# Mutating a minibinder against a bacterial DUF3303 domain-containing protein

The target was a bacterial DUF3303 domain-containing protein.

Target sequence: MTFLISWQLYQGRLHPVLAHFSKLTEEQDKALMGPDIKLVGRWHDLVSGTGVCIVESDSIEAVTAYALKWNSEMEITVQPVVDDAMAREMGERLSL

Starting minibinder: GANITKEDLEEFKKELEKLAKELEEKYGIRGFEVTVFLDEEKDEVLIMIQKGFDYVFFKEAKEDIESWEEFKEEIYSKAEEDLIELLEELKNQ

Predicted structure:
């Protein structure tokens, strides 16, 4: 499954969270995500303190656990999403 | 290097969770989480024990692990030392 994760840092948390993130290596970030999540891509809006990432996982439990590691610092939403092929297939099933 | 199974990784995770729990009880600090897994892209064992922004981390290439049992003993000892140091710092803040 594919999830869109979106965040908004709480007021005053941008610089401390960025400082922490800047010290995390790629391997440490992978360790925080765990073996059941694959990062497809992550994009930061450092001016507004927001961002998004796309992850692949078959475990909502793993995605939730990952979000809970960060959501004391930021508001996070997790949304299941589909790709173009699935969207077309679902549209065909509706006979639109 | 050693053959390392998914069950080996899960067993070691539980051993480190027991260590973390024992130290948490001693220091009155809770909420450490343990991650142990094999990063198959880089063929490395990754180990993290973490609470918020405080963590200890270990990494080893699988090919450099000659004995899984000796590796676990080494990491367990280092994790205990590093966690005690971290907990002492947290206690004094």
């Amino acid at each position: 499954m594919t999830f869109l994760i979106s965040w908004q840092l709480y007021q005053g948390r941008l610089h401390p969270v960025l400082a922490h993130f800047s010290k995390l290596t790629e391997e440490q970030d992978k360790a925080l995500m765990g073996p059941d999540i694959k990062l497809v891509g992550r994009w930061h809006d450092l001016v507004s303190g927001t961002g998004v990432c796309i992850v692949e996982s078959d475990s909502i439990e793993a995605v939730t656990a990952y979000a809970l590691k960060w959501n004391s610092e930021m508001e996070i939403t997790v949304q299941p999403v589909v790709d173009d092929a699935m969207a077309r297939e679902m549209g065909e099933r509706l006979s639109l | 290097g050693a053959n390392i199974t998914k069950e080996d990784l899960e067993e070691f995770k539980k051993e480190l969770e027991k260590l973390a729990k024992e130290l948490e009880e001693k220091y009155g600090i809770r909420g450490f989480e343990v991650t142990v897994f094999l990063d198959e892209e880089k063929d490395e064992v990754l180990i993290m024990i973490q609470k918020g922004f405080d963590y200890v981390f270990f990494k080893e290439a699988k090919e450099d692990i000659e004995s899984w049992e000796e590796f676990k003993e080494e990491i367990y000892s280092k994790a205990e030392e590093d966690l005690i140091e971290l907990l002492e710092e947290l206690k004094n803040q």

All structures and outcomes described here were predicted by computer, and none was measured.

## Candidate 1: T35N

The mutation T35N, in the binder's first strand, improved predicted binding over the starting design. Threonine had rested against target A31 and hydrogen-bonded to its backbone. Asparagine kept the bond but gave up the packing, and binder F37 lost its contact with target K30. These contacts did not explain the gain. This candidate became the current lead.

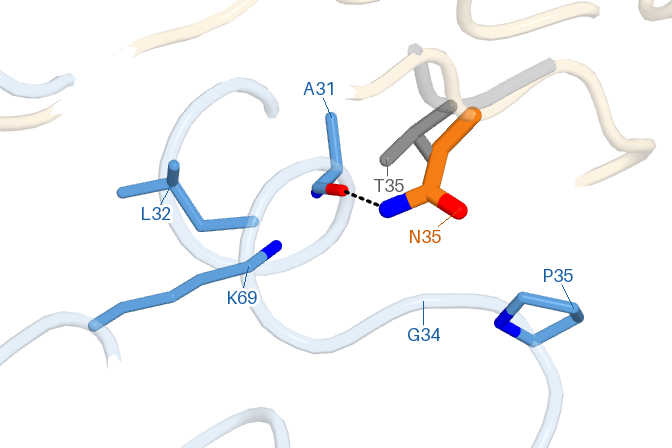
T35N, with the old side chain in gray, the new one in orange, and target A31, L32, G34, P35 and K69 in blue. These views use one predicted model apiece and draw its polar contacts as dashes; a bond that most other predictions lack is treated as absent in the text.

## Candidate 2: F37H

Predicted affinity fell sharply with F37H, further along the same strand. Histidine touched target A31, G34 and P35, just as phenylalanine had. Those residues offer a largely nonpolar surface, which probably suited the smaller, more polar ring less well. The current lead kept F37.

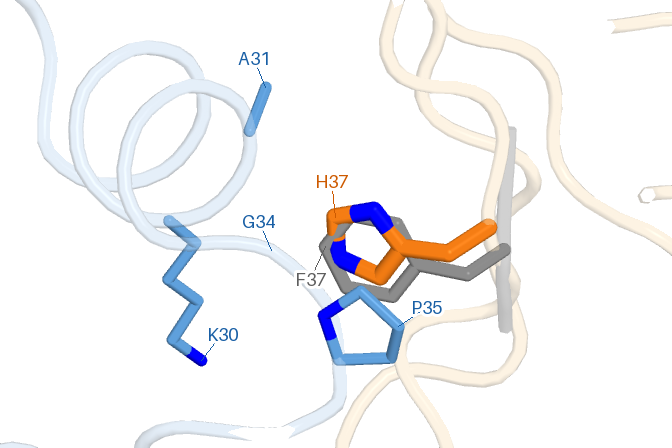
F37H beside target K30, A31, G34 and P35.

## Candidate 3: D39F

D39F, also in the first strand, left predicted binding essentially unchanged. Aspartate had formed a salt bridge with target K30, whereas phenylalanine lay against target E27 and K30. Binder F37 and L46 gained contact with that lysine, but binder E41 lost its salt bridge to it, and binder F53 lost touch with target V17. The new packing may have offset the losses. The mutation was not kept.

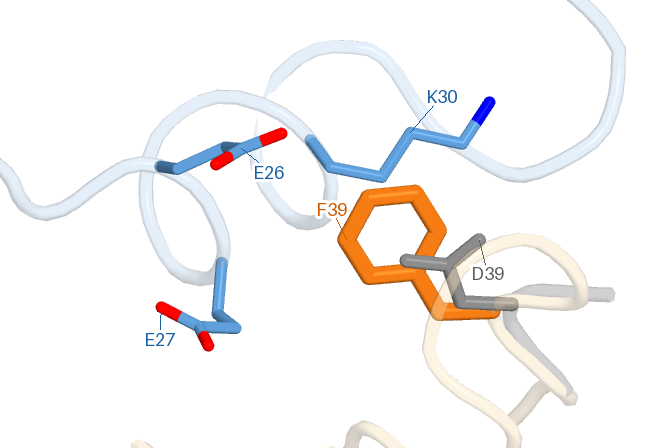
D39F with target E26, E27 and K30.

## Candidate 4: F53H

In a binder loop, F53H greatly reduced predicted binding. Phenylalanine had nestled among target V17, H20, W70 and E73. Histidine stayed against H20 and W70 and even hydrogen-bonded to H20, but no longer reached V17 or E73. The new bond apparently could not replace the broad coverage of a hydrophobic ring, and F53 stayed.

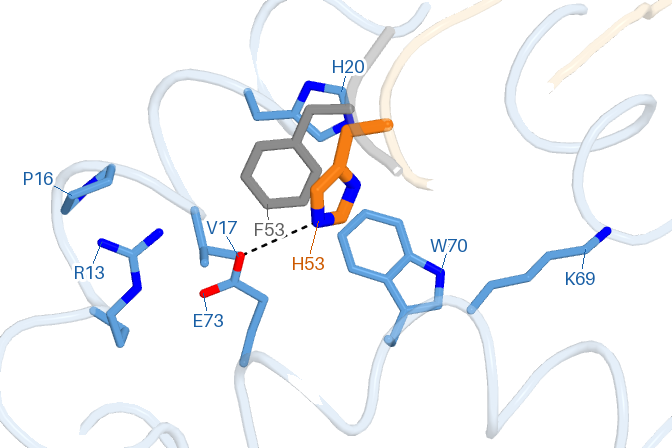
F53H among target residues including V17, H20, W70 and E73.

## Candidate 5: E33D

Predicted affinity rose with E33D in the first strand. Glutamate had already formed a salt bridge with target K69, and aspartate preserved it while also fitting against the lysine. Binder L46 gained contact with target K30 as well. Aspartate is shorter and less flexible, so it may have held the same charge pair more snugly. E33D joined T35N in the current lead.

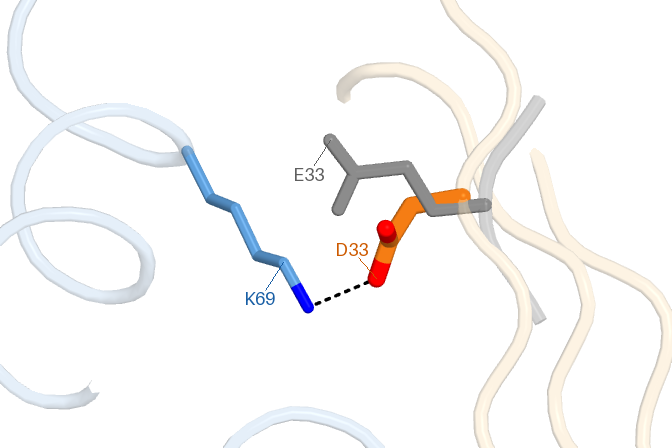
E33D next to target K69.

## Candidate 6: N35H

With N35H, predicted binding was strongly reduced. Histidine lost asparagine's hydrogen bond to the backbone of target A31, instead touching target G34 and P35 and hydrogen-bonding to K69. Packing also disappeared between binder D33 and target K69, and between binder Y55 and target H20. Both threonine and asparagine had made the backbone bond, which suggested that this site suited a small polar residue able to supply it. N35 was retained.

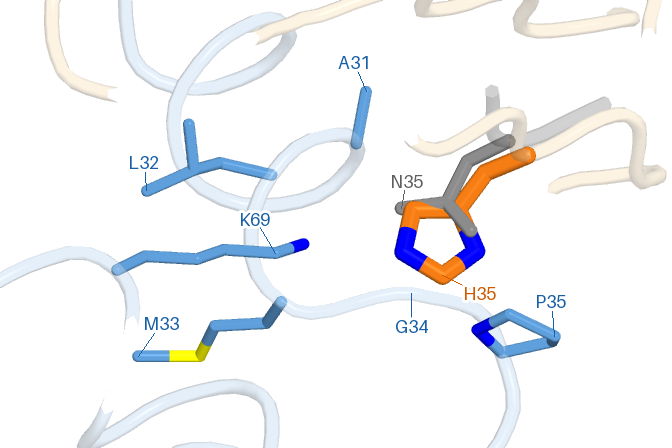
N35H with the target stretch from A31 to P35, and target K69.

## Candidate 7: F57Q

F57Q, in the third strand, caused a large fall in predicted affinity. Phenylalanine had covered E27, Q28 and A31 on a target helix, while glutamine only grazed target T25 and E27. Other contacts shifted too: binder F37 lost target G34, and binder D39 and L46 lost their packing with target K30. New contacts from binder N35 and L46 did not compensate. The ring probably helped seat the strands against the helix, and the current lead kept it.

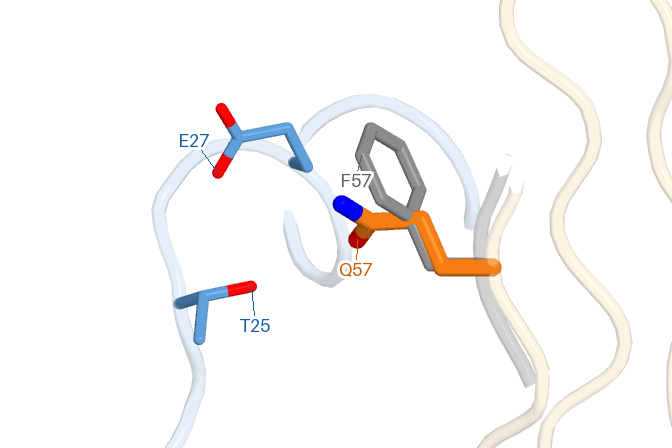
F57Q near target T25 and E27, with the old binder laid onto the new pose.

## Candidate 8: D39E

Lengthening a first-strand acid through D39E made no appreciable difference to predicted binding. Like aspartate, glutamate lay against target K30 and formed a salt bridge with it, although binder L46 lost contact with that residue. The flexible lysine could presumably accommodate either length. D39 remained in place.

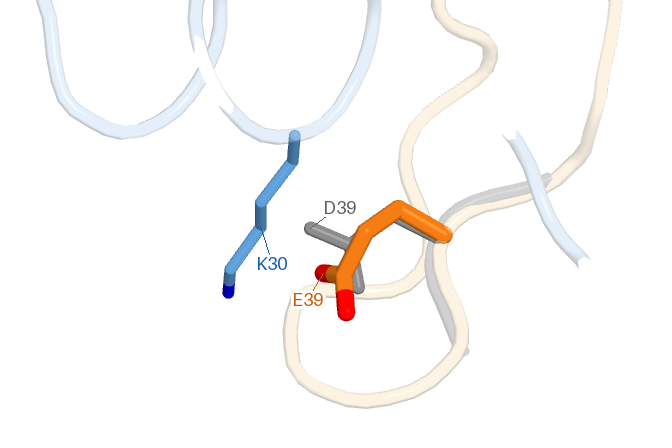
D39E beside target K30.

## Candidate 9: F37Y

Predicted affinity fell steeply when F37Y added a hydroxyl to the first-strand ring. Tyrosine retained the contacts with target K30, A31, G34 and P35 and added a hydrogen bond to the K30 backbone. Elsewhere, packing was lost between binder D33 and target K69, and between binder L46 and target K30. Accommodating a polar group here may have cost more than the bond returned, in keeping with the histidine result. The mutation was dropped.

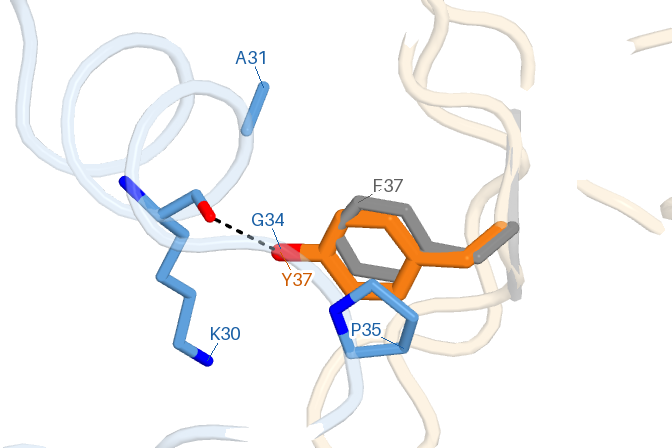
F37Y alongside target K30, A31, G34 and P35.

## Candidate 10: F53T

The loop mutation F53T reduced predicted binding by a wide margin. In the current lead, phenylalanine touched target V17, H20 and E73, but threonine reached only H20. As with histidine, a smaller and more polar side chain covered less of this patch, which pointed to a need for hydrophobic bulk. The current lead stood.

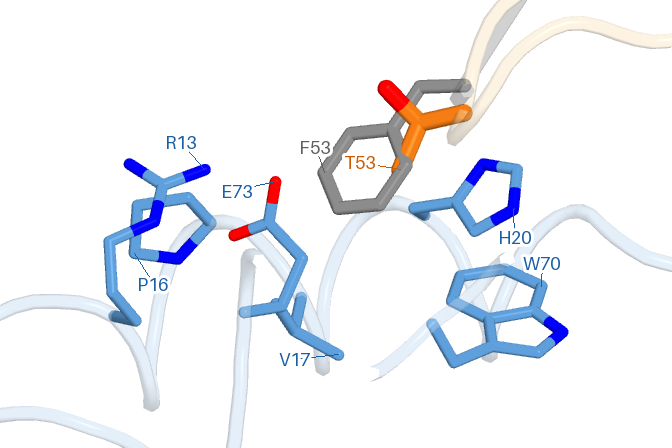
F53T with nearby target residues, including V17, H20, W70 and E73.

## Candidate 11: F57L

Predicted binding was much reduced by F57L in the third strand. Phenylalanine had lain across target E27, Q28 and A31, but the leucine variant could not be placed reliably on the target, so its contacts were unknown. Together with F57Q, this suggested that the site needed the size or flat shape of the ring, beyond hydrophobicity alone. F57 was kept.

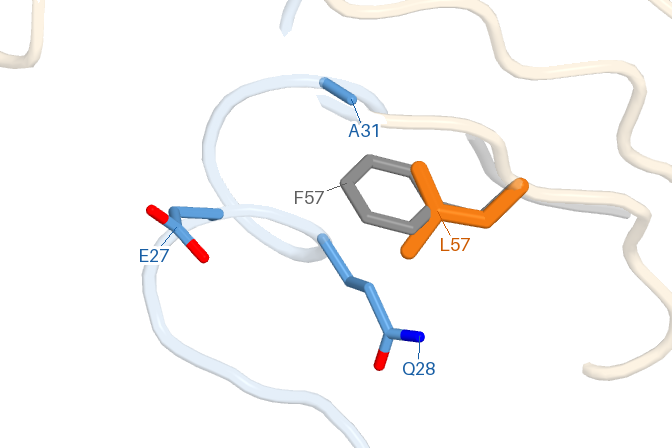
F57L near target E27, Q28 and A31, with the variant laid onto the earlier design's pose.

## Candidate 12: F37K

F37K put a positive charge in the first strand, and predicted affinity fell heavily. Lysine touched target G34 and P35 and hydrogen-bonded to the G34 backbone, but lost phenylalanine's contacts with target K30 and A31. Among other shifts, binder L46 traded target K30 for E27, and binder Q50 lost target K69. Histidine, tyrosine and lysine all added polarity here and all fared badly, so a nonpolar ring seemed the best match. F37 again stayed.

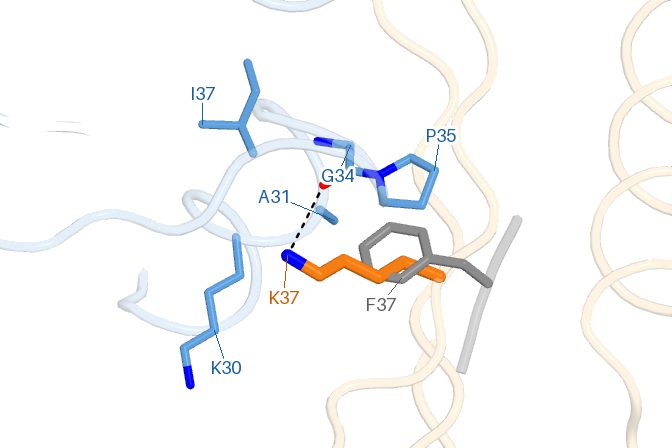
F37K with target K30, A31, G34, P35 and I37.

## Candidate 13: Y55K

Y55K, in the third strand, reduced predicted binding. Tyrosine had contacted target H20, L24 and Q28 and formed a hydrogen bond with Q28. Lysine still touched L24 and Q28 but lost both the bond and the H20 contact. This candidate alone could not separate those losses from the removal of the ring or the arrival of a charge. It was not carried forward.

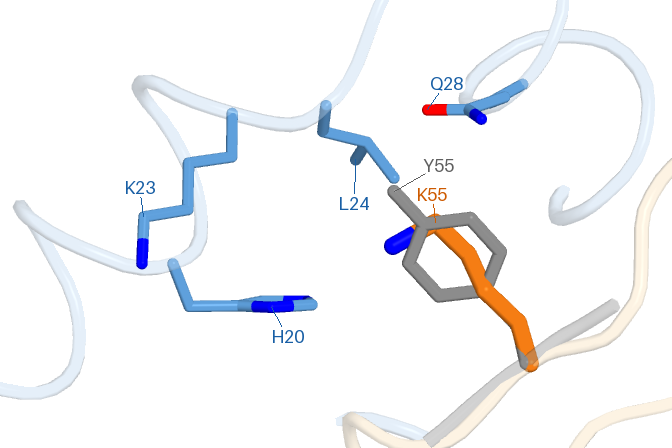
Y55K beside target H20, K23, L24 and Q28.

## Candidate 14: Y55F

Predicted binding held about level with Y55F. Phenylalanine kept the contacts with target L24 and Q28 and lost the H20 contact and the Q28 hydrogen bond, just as lysine had. Those interactions therefore appeared dispensable, and the lysine penalty more likely came from its charge or its lack of an aromatic ring. The current lead retained Y55.

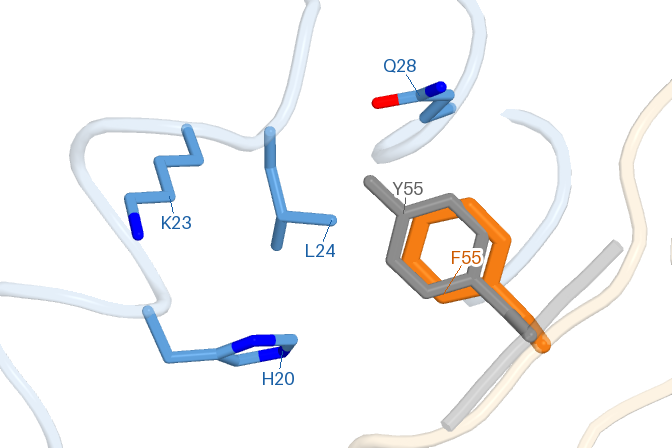
Y55F beside target H20, K23, L24 and Q28.

## Candidate 15: E44S

In the second strand, E44S left predicted binding unchanged. Glutamate had sat close to target E27, another negative charge, while serine made no consistent target contact. However, binder D39 now lay near E27, so one repulsion may simply have replaced another. The mutation was set aside.

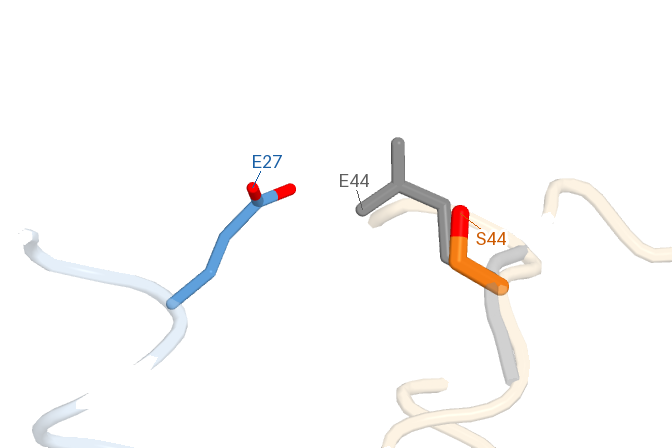
E44S and target E27.

## Candidate 16: D39N

Neutralizing the first-strand aspartate with D39N had little effect on predicted affinity. Asparagine only brushed target K30, and the salt bridges to that lysine from binder positions 39 and 41 both disappeared. Since phenylalanine, glutamate and asparagine were all tolerated, these charge pairs probably contributed little, as is common when water competes for the charges. D39 was kept.

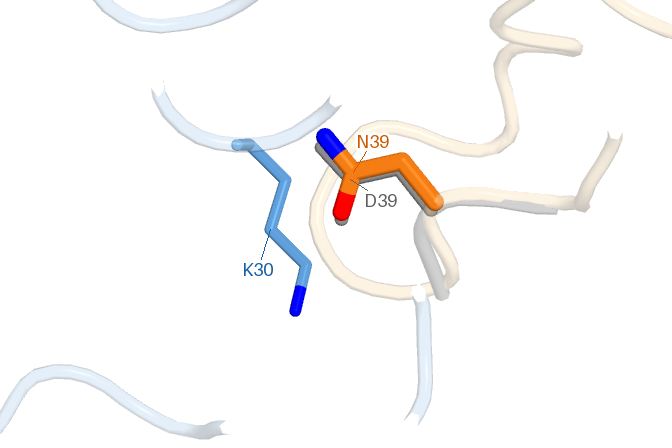
D39N next to target K30.

## Candidate 17: Q50D

Q50D, in the second strand, improved predicted binding. Aspartate preserved glutamine's contacts with target L32 and K69 and added a salt bridge to K69, which was also paired with binder D33. Binder N35 gained contact with target G34, while binder Y55 lost target H20. The added attraction to the lysine was the likeliest source of the gain, and Q50D entered the current lead.

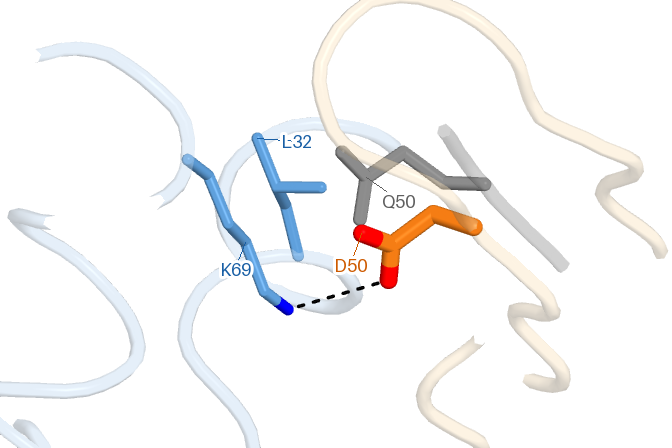
Q50D with target L32 and K69.

## T35N, E33D and Q50D together

The best design overall carried T35N, E33D and Q50D. Its predicted binding was greatly improved over the starting design, and its interface was modelled with confidence.

Final minibinder: GANITKEDLEEFKKELEKLAKELEEKYGIRGFDVNVFLDEEKDEVLIMIDKGFDYVFFKEAKEDIESWEEFKEEIYSKAEEDLIELLEELKNQ

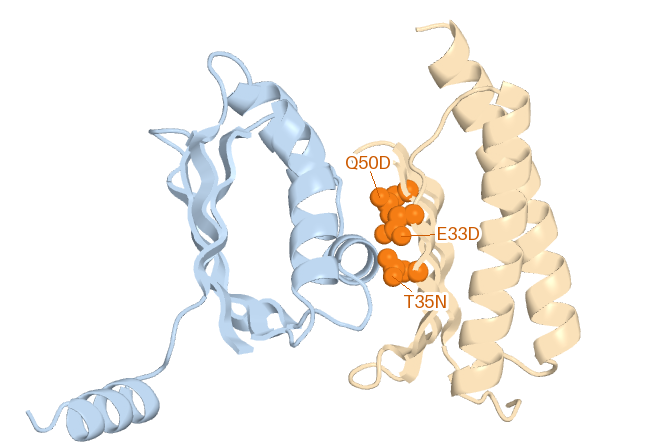
The whole final complex, with the target in pale blue, the binder in pale orange, and the side chains changed by T35N, E33D and Q50D as orange spheres.

## What the predictions favored against this target

The predictions favored a binder face built on aromatic side chains. Binder F37 covered target K30, A31, G34 and P35, binder F53 met target V17, H20, W70 and E73, and binder F57 lay across target E27, Q28 and A31. Every replacement tried for these phenylalanines greatly reduced predicted binding. Binder position 55, against target L24 and Q28, accepted tyrosine or phenylalanine. Binder L46 and M48 added hydrophobic contact around target A31 but were never varied.

Around these rings, short polar side chains were favored: aspartates at binder positions 33 and 50 to pair with target K69, and asparagine at 35 to hydrogen-bond to the backbone of target A31. Charge mattered little at binder positions 39 and 44, near target K30 and E27.

The changes to avoid were smaller or more polar residues in place of the phenylalanines, lysine at binder position 55, and histidine at 35. A new hydrogen bond was no assurance of a gain, since F53H, N35H, F37Y and F37K each made one while predicted affinity fell sharply.